User: The target is a bacterial tetratricopeptide repeat protein: MIKTDPENALFHYMLGLEYLKAEHSGKAVEPLRESIRIKPDYSAAYRELGKALEKEEQTSEAIEIYEKGIDVAEEQGDLQTAKEMRVFVKRLHKK

The starting design is an 85-residue minibinder: SKELIEKLANEVVELVLLKVKELGDLDEEEIFRLIYEATRAVVLKNFGSVDTEEAKIILRKIYSVAFDKSIEILEELEDAKAALQ

The predicted pose of the binder on its target:
Amino acid sequence: MIKTDPENALFHYMLGLEYLKAEHSGKAVEPLRESIRIKPDYSAAYRELGKALEKEEQTSEAIEIYEKGIDVAEEQGDLQTAKEMRVFVKRLHKK
Amino acid sequence: SKELIEKLANEVVELVLLKVKELGDLDEEEIFRLIYEATRAVVLKNFGSVDTEEAKIILRKIYSVAFDKSIEILEELEDAKAALQ
Repeated sequence: MIKTDPENALFHYMLGLEYLKAEHSGKAVEPLRESIRIKPDYSAAYRELGKALEKEEQTSEAIEIYEKGIDVAEEQGDLQTAKEMRVFVKRLHKK
Repeated sequence: SKELIEKLANEVVELVLLKVKELGDLDEEEIFRLIYEATRAVVLKNFGSVDTEEAKIILRKIYSVAFDKSIEILEELEDAKAALQ
């Protein structure tokens, strides 16, 4: 794994967050996917990617990302992030 | 102790429900933040600090229980409101 700025999962995660904060959810999707590609056990990135996909009305993919994120978060011991994504998945299944 | 954690988590839930009633409809992120901040308030009140390692451990335990309780109640309230429409 290259440890340069282009290979920094945190950098791409933070860029995705900036786009979400600015209400540019469509632009957040690619950085968040890249963060996950670089660091597949980055629980928070799944949560934020799911949010971005929801806002882009890509509900089926958002559910898939959240469900994968729940598994990742539980494996990482990040139980609270898993709980949040479960709330999101439950809501999306009611739609 | 589990008994203390449950008692304090119930206090957190009471604060959360009161605040939700005052503020109106909150999105999920706002609710998660509210539960966390209410937990910090309860820990500060009962232990005098939220910054010691002991307080941080207790805060995490209370928050975990209060999160589940708060979400369950808020979802039940939401379901009940939907049934009346």

Where do they meet?

Model: On a mostly helical target surface, where hydrophobic V87 and F88 lie among Q80, E84 and the basic R47, K51, K83, K90, R91 and K94. The binder faces it with helices 2 and 3. All structures and binding changes here are computed, not measured. Each trial edits the parent, the best design so far.

User: Do E28A and Y63W weaken the interaction?

Model: Yes, the predicted interaction weakens sharply, and no reliable pose emerges. Binder E28 pairs with target R91 and rests against V87 and F88, while binder Y63 touches target Q80. Losing the charge or enlarging the ring could be responsible. The parent stays.

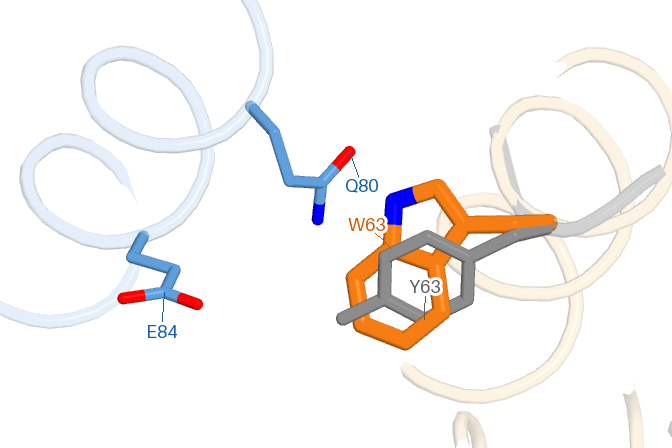
Y63W overlaid on the parent's pose near Q80 and E84, with old side chains gray, new ones orange and target residues blue. In every panel, a dashed line is a polar contact in that particular model; a bond that most other predictions lack is treated as absent in the text.

User: Are E28D, E29D, Y63R and E75M likely to hurt binding?

Model: No, they should help, and this becomes the parent. Binder D28 keeps the salt bridge to target R91. Where binder E29 only grazes target K51, D29 bridges both R47 and K51. Binder R63 still touches target Q80, and M75 trades a salt bridge for packing along target K90 and R91. Binder Y36 gains hydrogen bonds to target Q80 and E84, while S64 loses those to K83. No single edit can claim the gain.

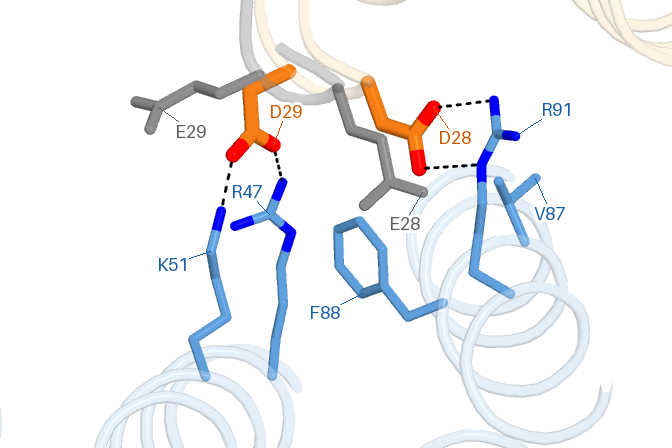
E28D and E29D with target R47, K51, V87, F88 and R91.

User: Do D29E, Y36R, R63K and S64H strengthen binding?

Model: No, predicted binding gets weaker, so the parent stays. Binder E29 keeps both salt bridges and H64 settles against target L79, Q80 and K83. But binder positions 36 and 63 both let go of target Q80, and 36 also loses E84, which may outweigh the new packing.

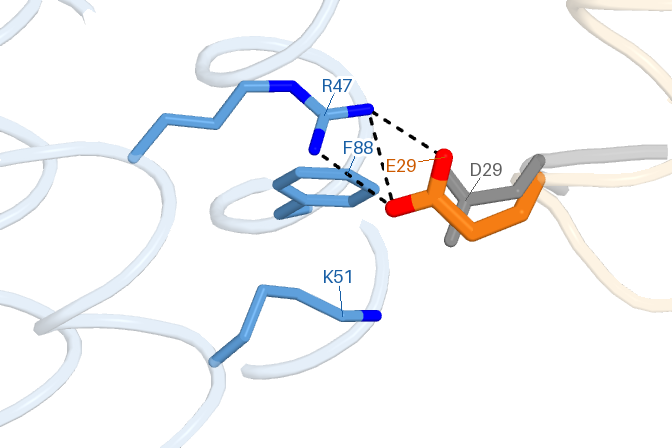
D29E with target R47, K51 and F88.

User: Do Y36L, F67M, D68A and M75F weaken the interaction?

Model: Yes, greatly in the prediction, which finds no dependable pose. They remove binder Y36's hydrogen-bonding group, the F67 ring lying across target Q80, K83, E84 and V87, and the D68 charge paired with target K83. They also stiffen binder position 75. Any could matter, and none is kept.

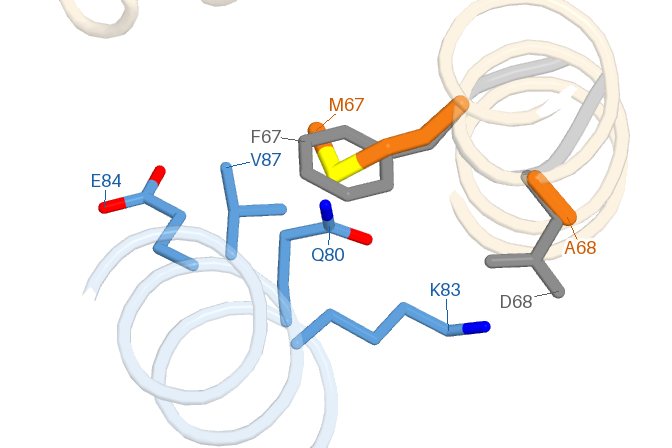
F67M and D68A overlaid on the parent's pose near target Q80, K83, E84 and V87.

User: Would R63K, F67I, M75F and E78R hurt binding?

Model: Yes, they likely hurt it badly, leaving the pose uncertain and the parent unchanged. Binder E78 pairs with target R91, so arginine there may be repelled. Branched isoleucine may also cover less than binder F67 does, though the edits at 63 and 75 could contribute too.

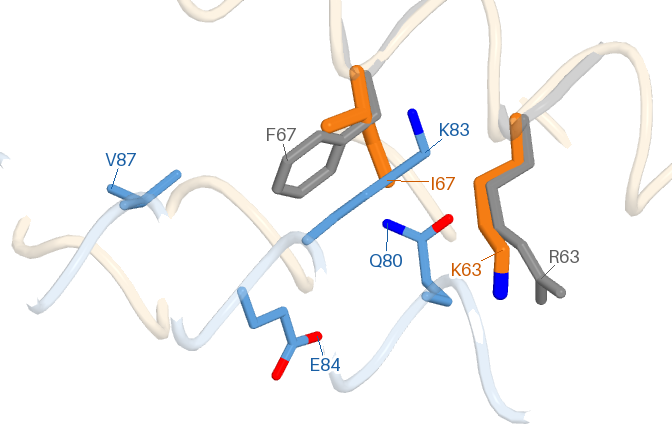
F67I and R63K overlaid on the parent's pose near target Q80, K83, E84 and V87.

User: Do D29E, E54G, R60E and M75E strengthen binding?

Model: No, modelled binding gets much weaker, and the parent stands. Binder E29 holds target K51 but loses R47, and E75 pairs with target K90 but leaves R91. Binder Y36 loses its contacts, while S64 regains hydrogen bonds to target K83. Binder positions 54 and 60 make no lasting contact, though glycine could destabilize helix 3.

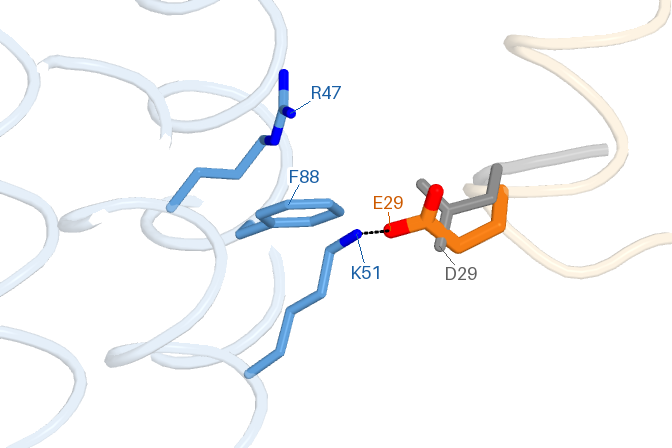
D29E beside target R47, K51 and F88.

User: Do E30Q, L34A and D51E weaken the interaction?

Model: No, the predicted interaction is essentially unaffected, so the parent stays. These binder positions, two in helix 2 and one in a loop, have no stable target contact before or after. Binder D28 picks up target F88 without evident benefit.

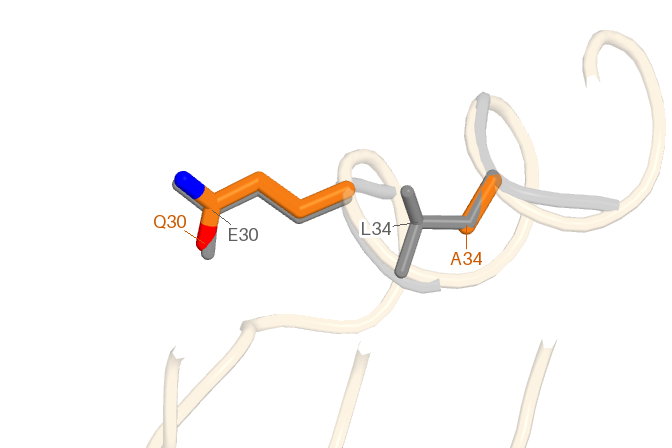
E30Q and L34A, with no target residue near enough to draw.

User: Are K19R, L59F and E72V likely to hurt binding?

Model: No, they should help, and they carry forward in the new parent. The contacts don't explain it: none of these binder positions, in helices 1 and 3, steadily touches the target, and binder Y36 even loses target Q80 and E84. Its hydrogen bonds therefore look dispensable.

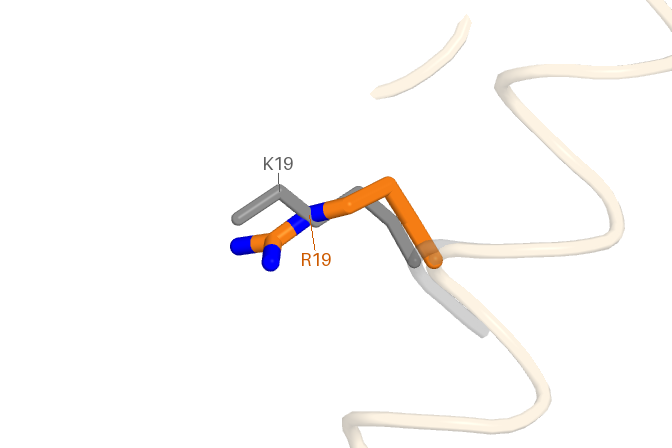
K19R, with no target residue near enough to draw.

User: Do F32M, R63L, D68Q and I71F strengthen binding?

Model: No, predicted binding falls steeply, with no trustworthy pose, and the parent remains. Binder F32 covers target E84, V87 and F88, and binder I71 also meets V87, so reshaping both may spoil the hydrophobic fit. Binder Q68 also lacks the charge for target K83, and L63 offers target Q80 no polar group.

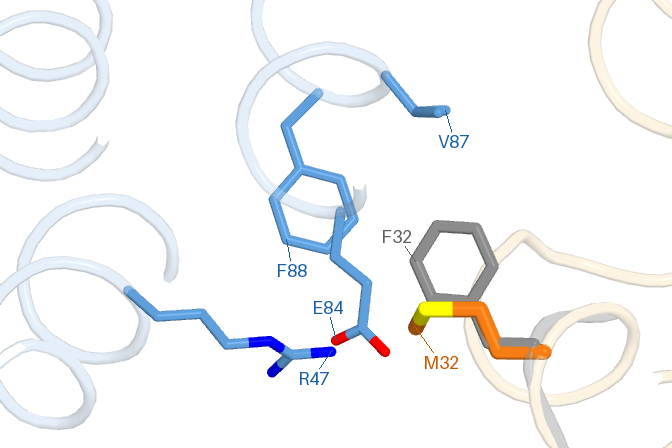
F32M overlaid on the parent's pose near target R47, E84, V87 and F88.

User: Do D68W and E78Y weaken the interaction?

Model: Yes, the computed interaction weakens severely, without a credible pose. Neutral rings replace the binder acids paired with target K83 and R91. That suggests at least one salt bridge matters, or that the rings don't fit. Neither edit is kept.

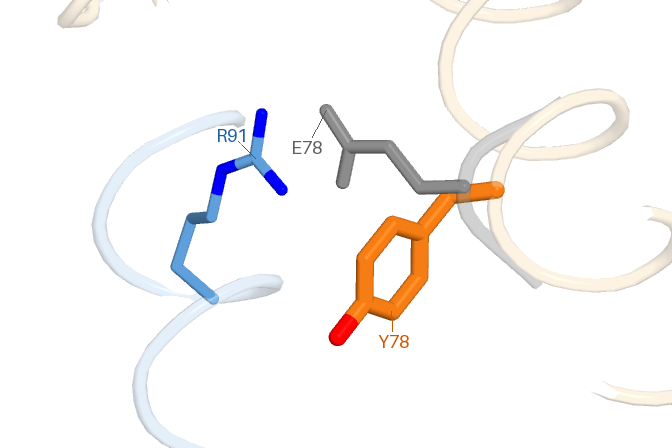
E78Y overlaid on the parent's pose near target R91.

User: Would M75Y and D79Q hurt binding?

Model: Yes, they likely hurt it considerably, so the parent stays. Binder Y75 leaves target K90 and R91 to touch and hydrogen-bond with K94, while binder Q79 loses the salt bridge to K94. The new bond apparently cannot repay those losses.

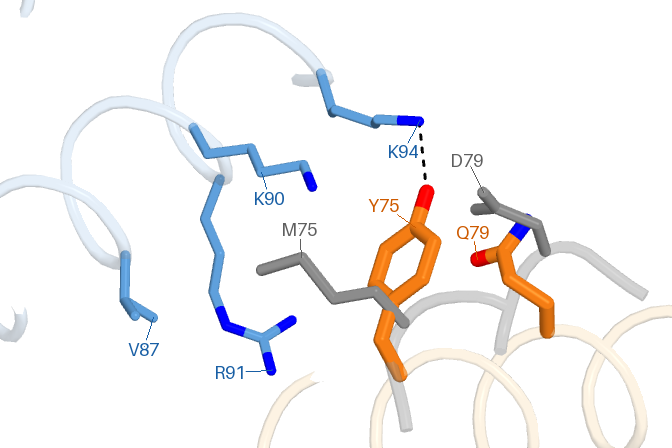
M75Y and D79Q with target V87, K90, R91 and K94.

User: Do I57A and L77Q strengthen binding?

Model: Yes, predicted binding strengthens, making this the parent. Both trim hydrophobic character from binder helix 3, but neither position holds a target contact before or after, so the interface offers no explanation.

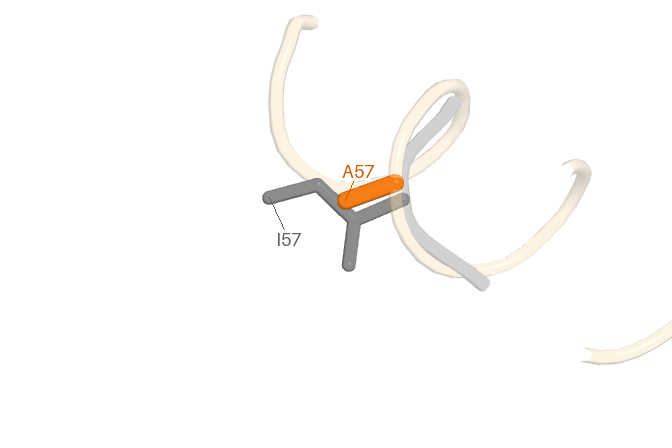
I57A, with no target residue near enough to draw.

User: Do L34A, E37N and L84A weaken the interaction?

Model: Yes, the modelled interaction weakens, and the parent stays. None of these binder residues steadily contacts the target. L34A was part of a neutral trial, so suspicion leans toward E37N or L84A, perhaps through helix stability.

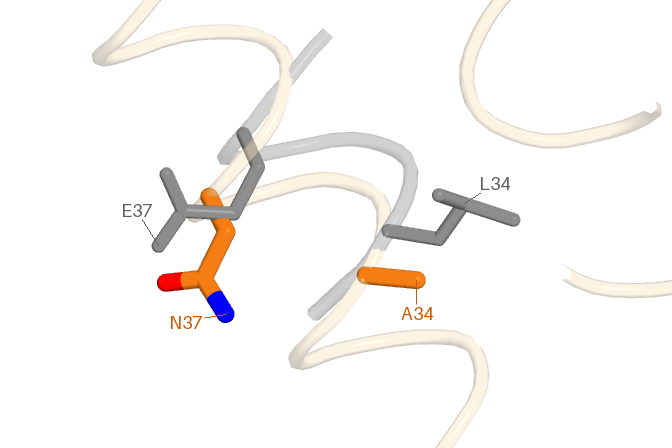
L34A and E37N, with no target residue near enough to draw.

User: Are L18A, R19K, V72E and M75E likely to hurt binding?

Model: Yes, they likely hurt it, and none is kept. Binder E75 gains a salt bridge to target K90 but gives up methionine's packing against R91. The other three lack steady target contact, although R19K and V72E undo part of an earlier favorable set, so the cause is ambiguous.

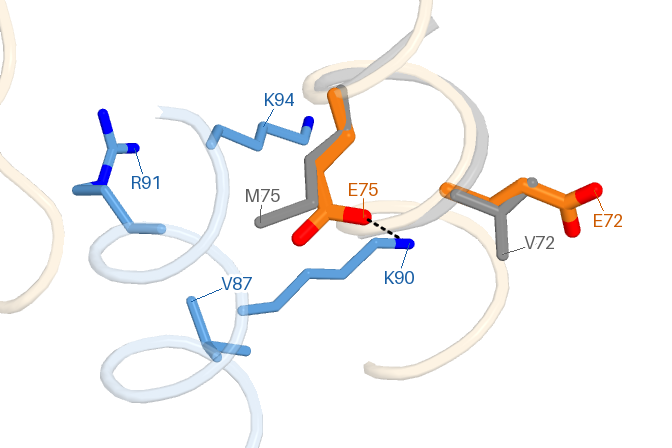
M75E and V72E with target V87, K90, R91 and K94.

User: Do D29I, F32I, D68Y and E78F strengthen binding?

Model: No, predicted binding gets far weaker and no clear pose forms, so the parent holds. The binder loses the acids facing target R47, K83 and R91, plus the ring over target V87 and F88. Uncharged replacements probably suit those basic residues poorly.

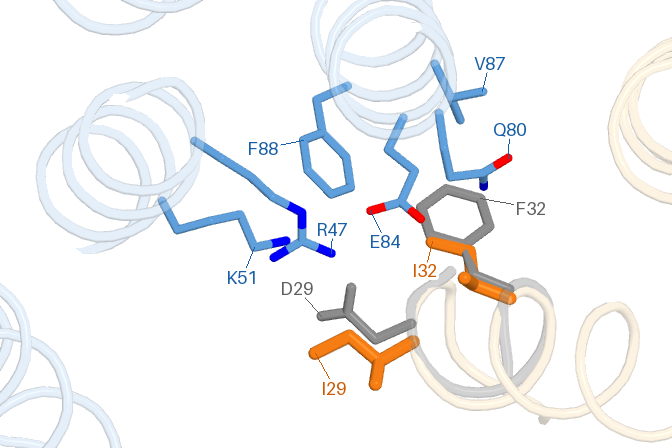
F32I and D29I overlaid on the parent's pose near target R47, K51, Q80, E84, V87 and F88.

User: Do D28E, R63N, D68I and E78D weaken the interaction?

Model: Yes, the predicted loss is large, with no convincing pose, and the parent stays. Both binder acids facing target R91 keep their charge but change reach, and N63 is shorter than the arginine touching target Q80. Since the starting design tolerates E28, removing binder D68's partner charge for target K83 is a stronger suspect, though unproven.

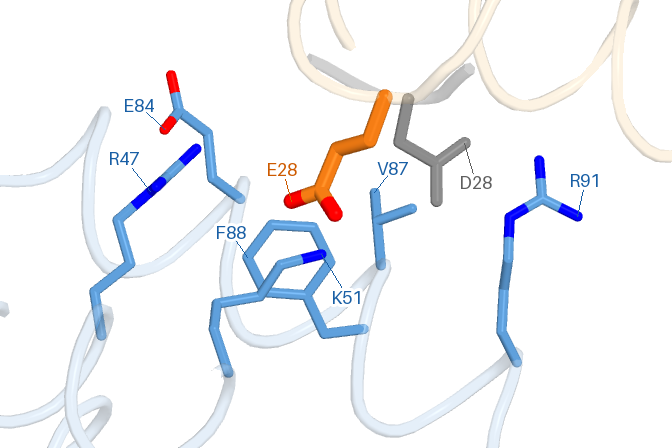
D28E overlaid on the parent's pose near target R47, K51, E84, V87, F88 and R91.

User: Which design comes out best?

Model: The one carrying K19R, E28D, E29D, I57A, L59F, Y63R, E72V, E75M and L77Q. It has a confidently modelled interface and is predicted to bind far better than the start.

Its sequence is: SKELIEKLANEVVELVLLRVKELGDLDDDEIFRLIYEATRAVVLKNFGSVDTEEAKAIFRKIRSVAFDKSIVILMEQEDAKAALQ

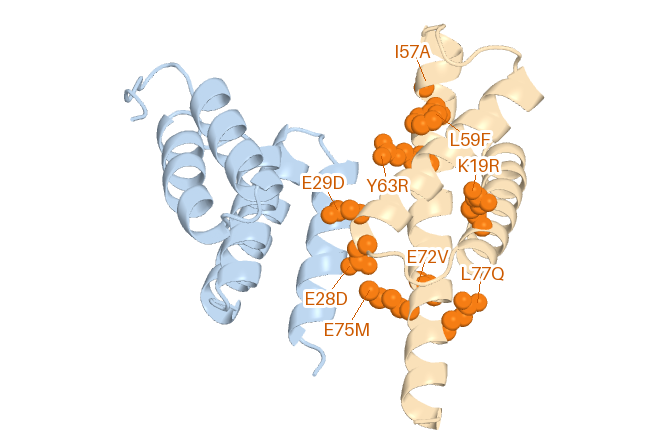
The final complex, target pale blue and binder pale orange, with side chains that differ from the start as orange spheres.

User: What does this target want from a binder?

Model: The predictions favor a hydrophobic center ringed by acids. Binder F32, F67 and I71 cover target V87 and its neighbors. Around them, binder D28 and E78 pair with target R91, D29 with R47, D68 with K83, and D79 with K94. Flexible methionine at binder 75 lies along target K90 and R91, long polar R63 meets target Q80, and small S64 hydrogen-bonds to target K83.

The predictions disfavor neutralizing or reversing those acids, replacing the two central phenylalanines, or putting a ring at binder 75. Edits always come in groups, so each individual preference remains an inference.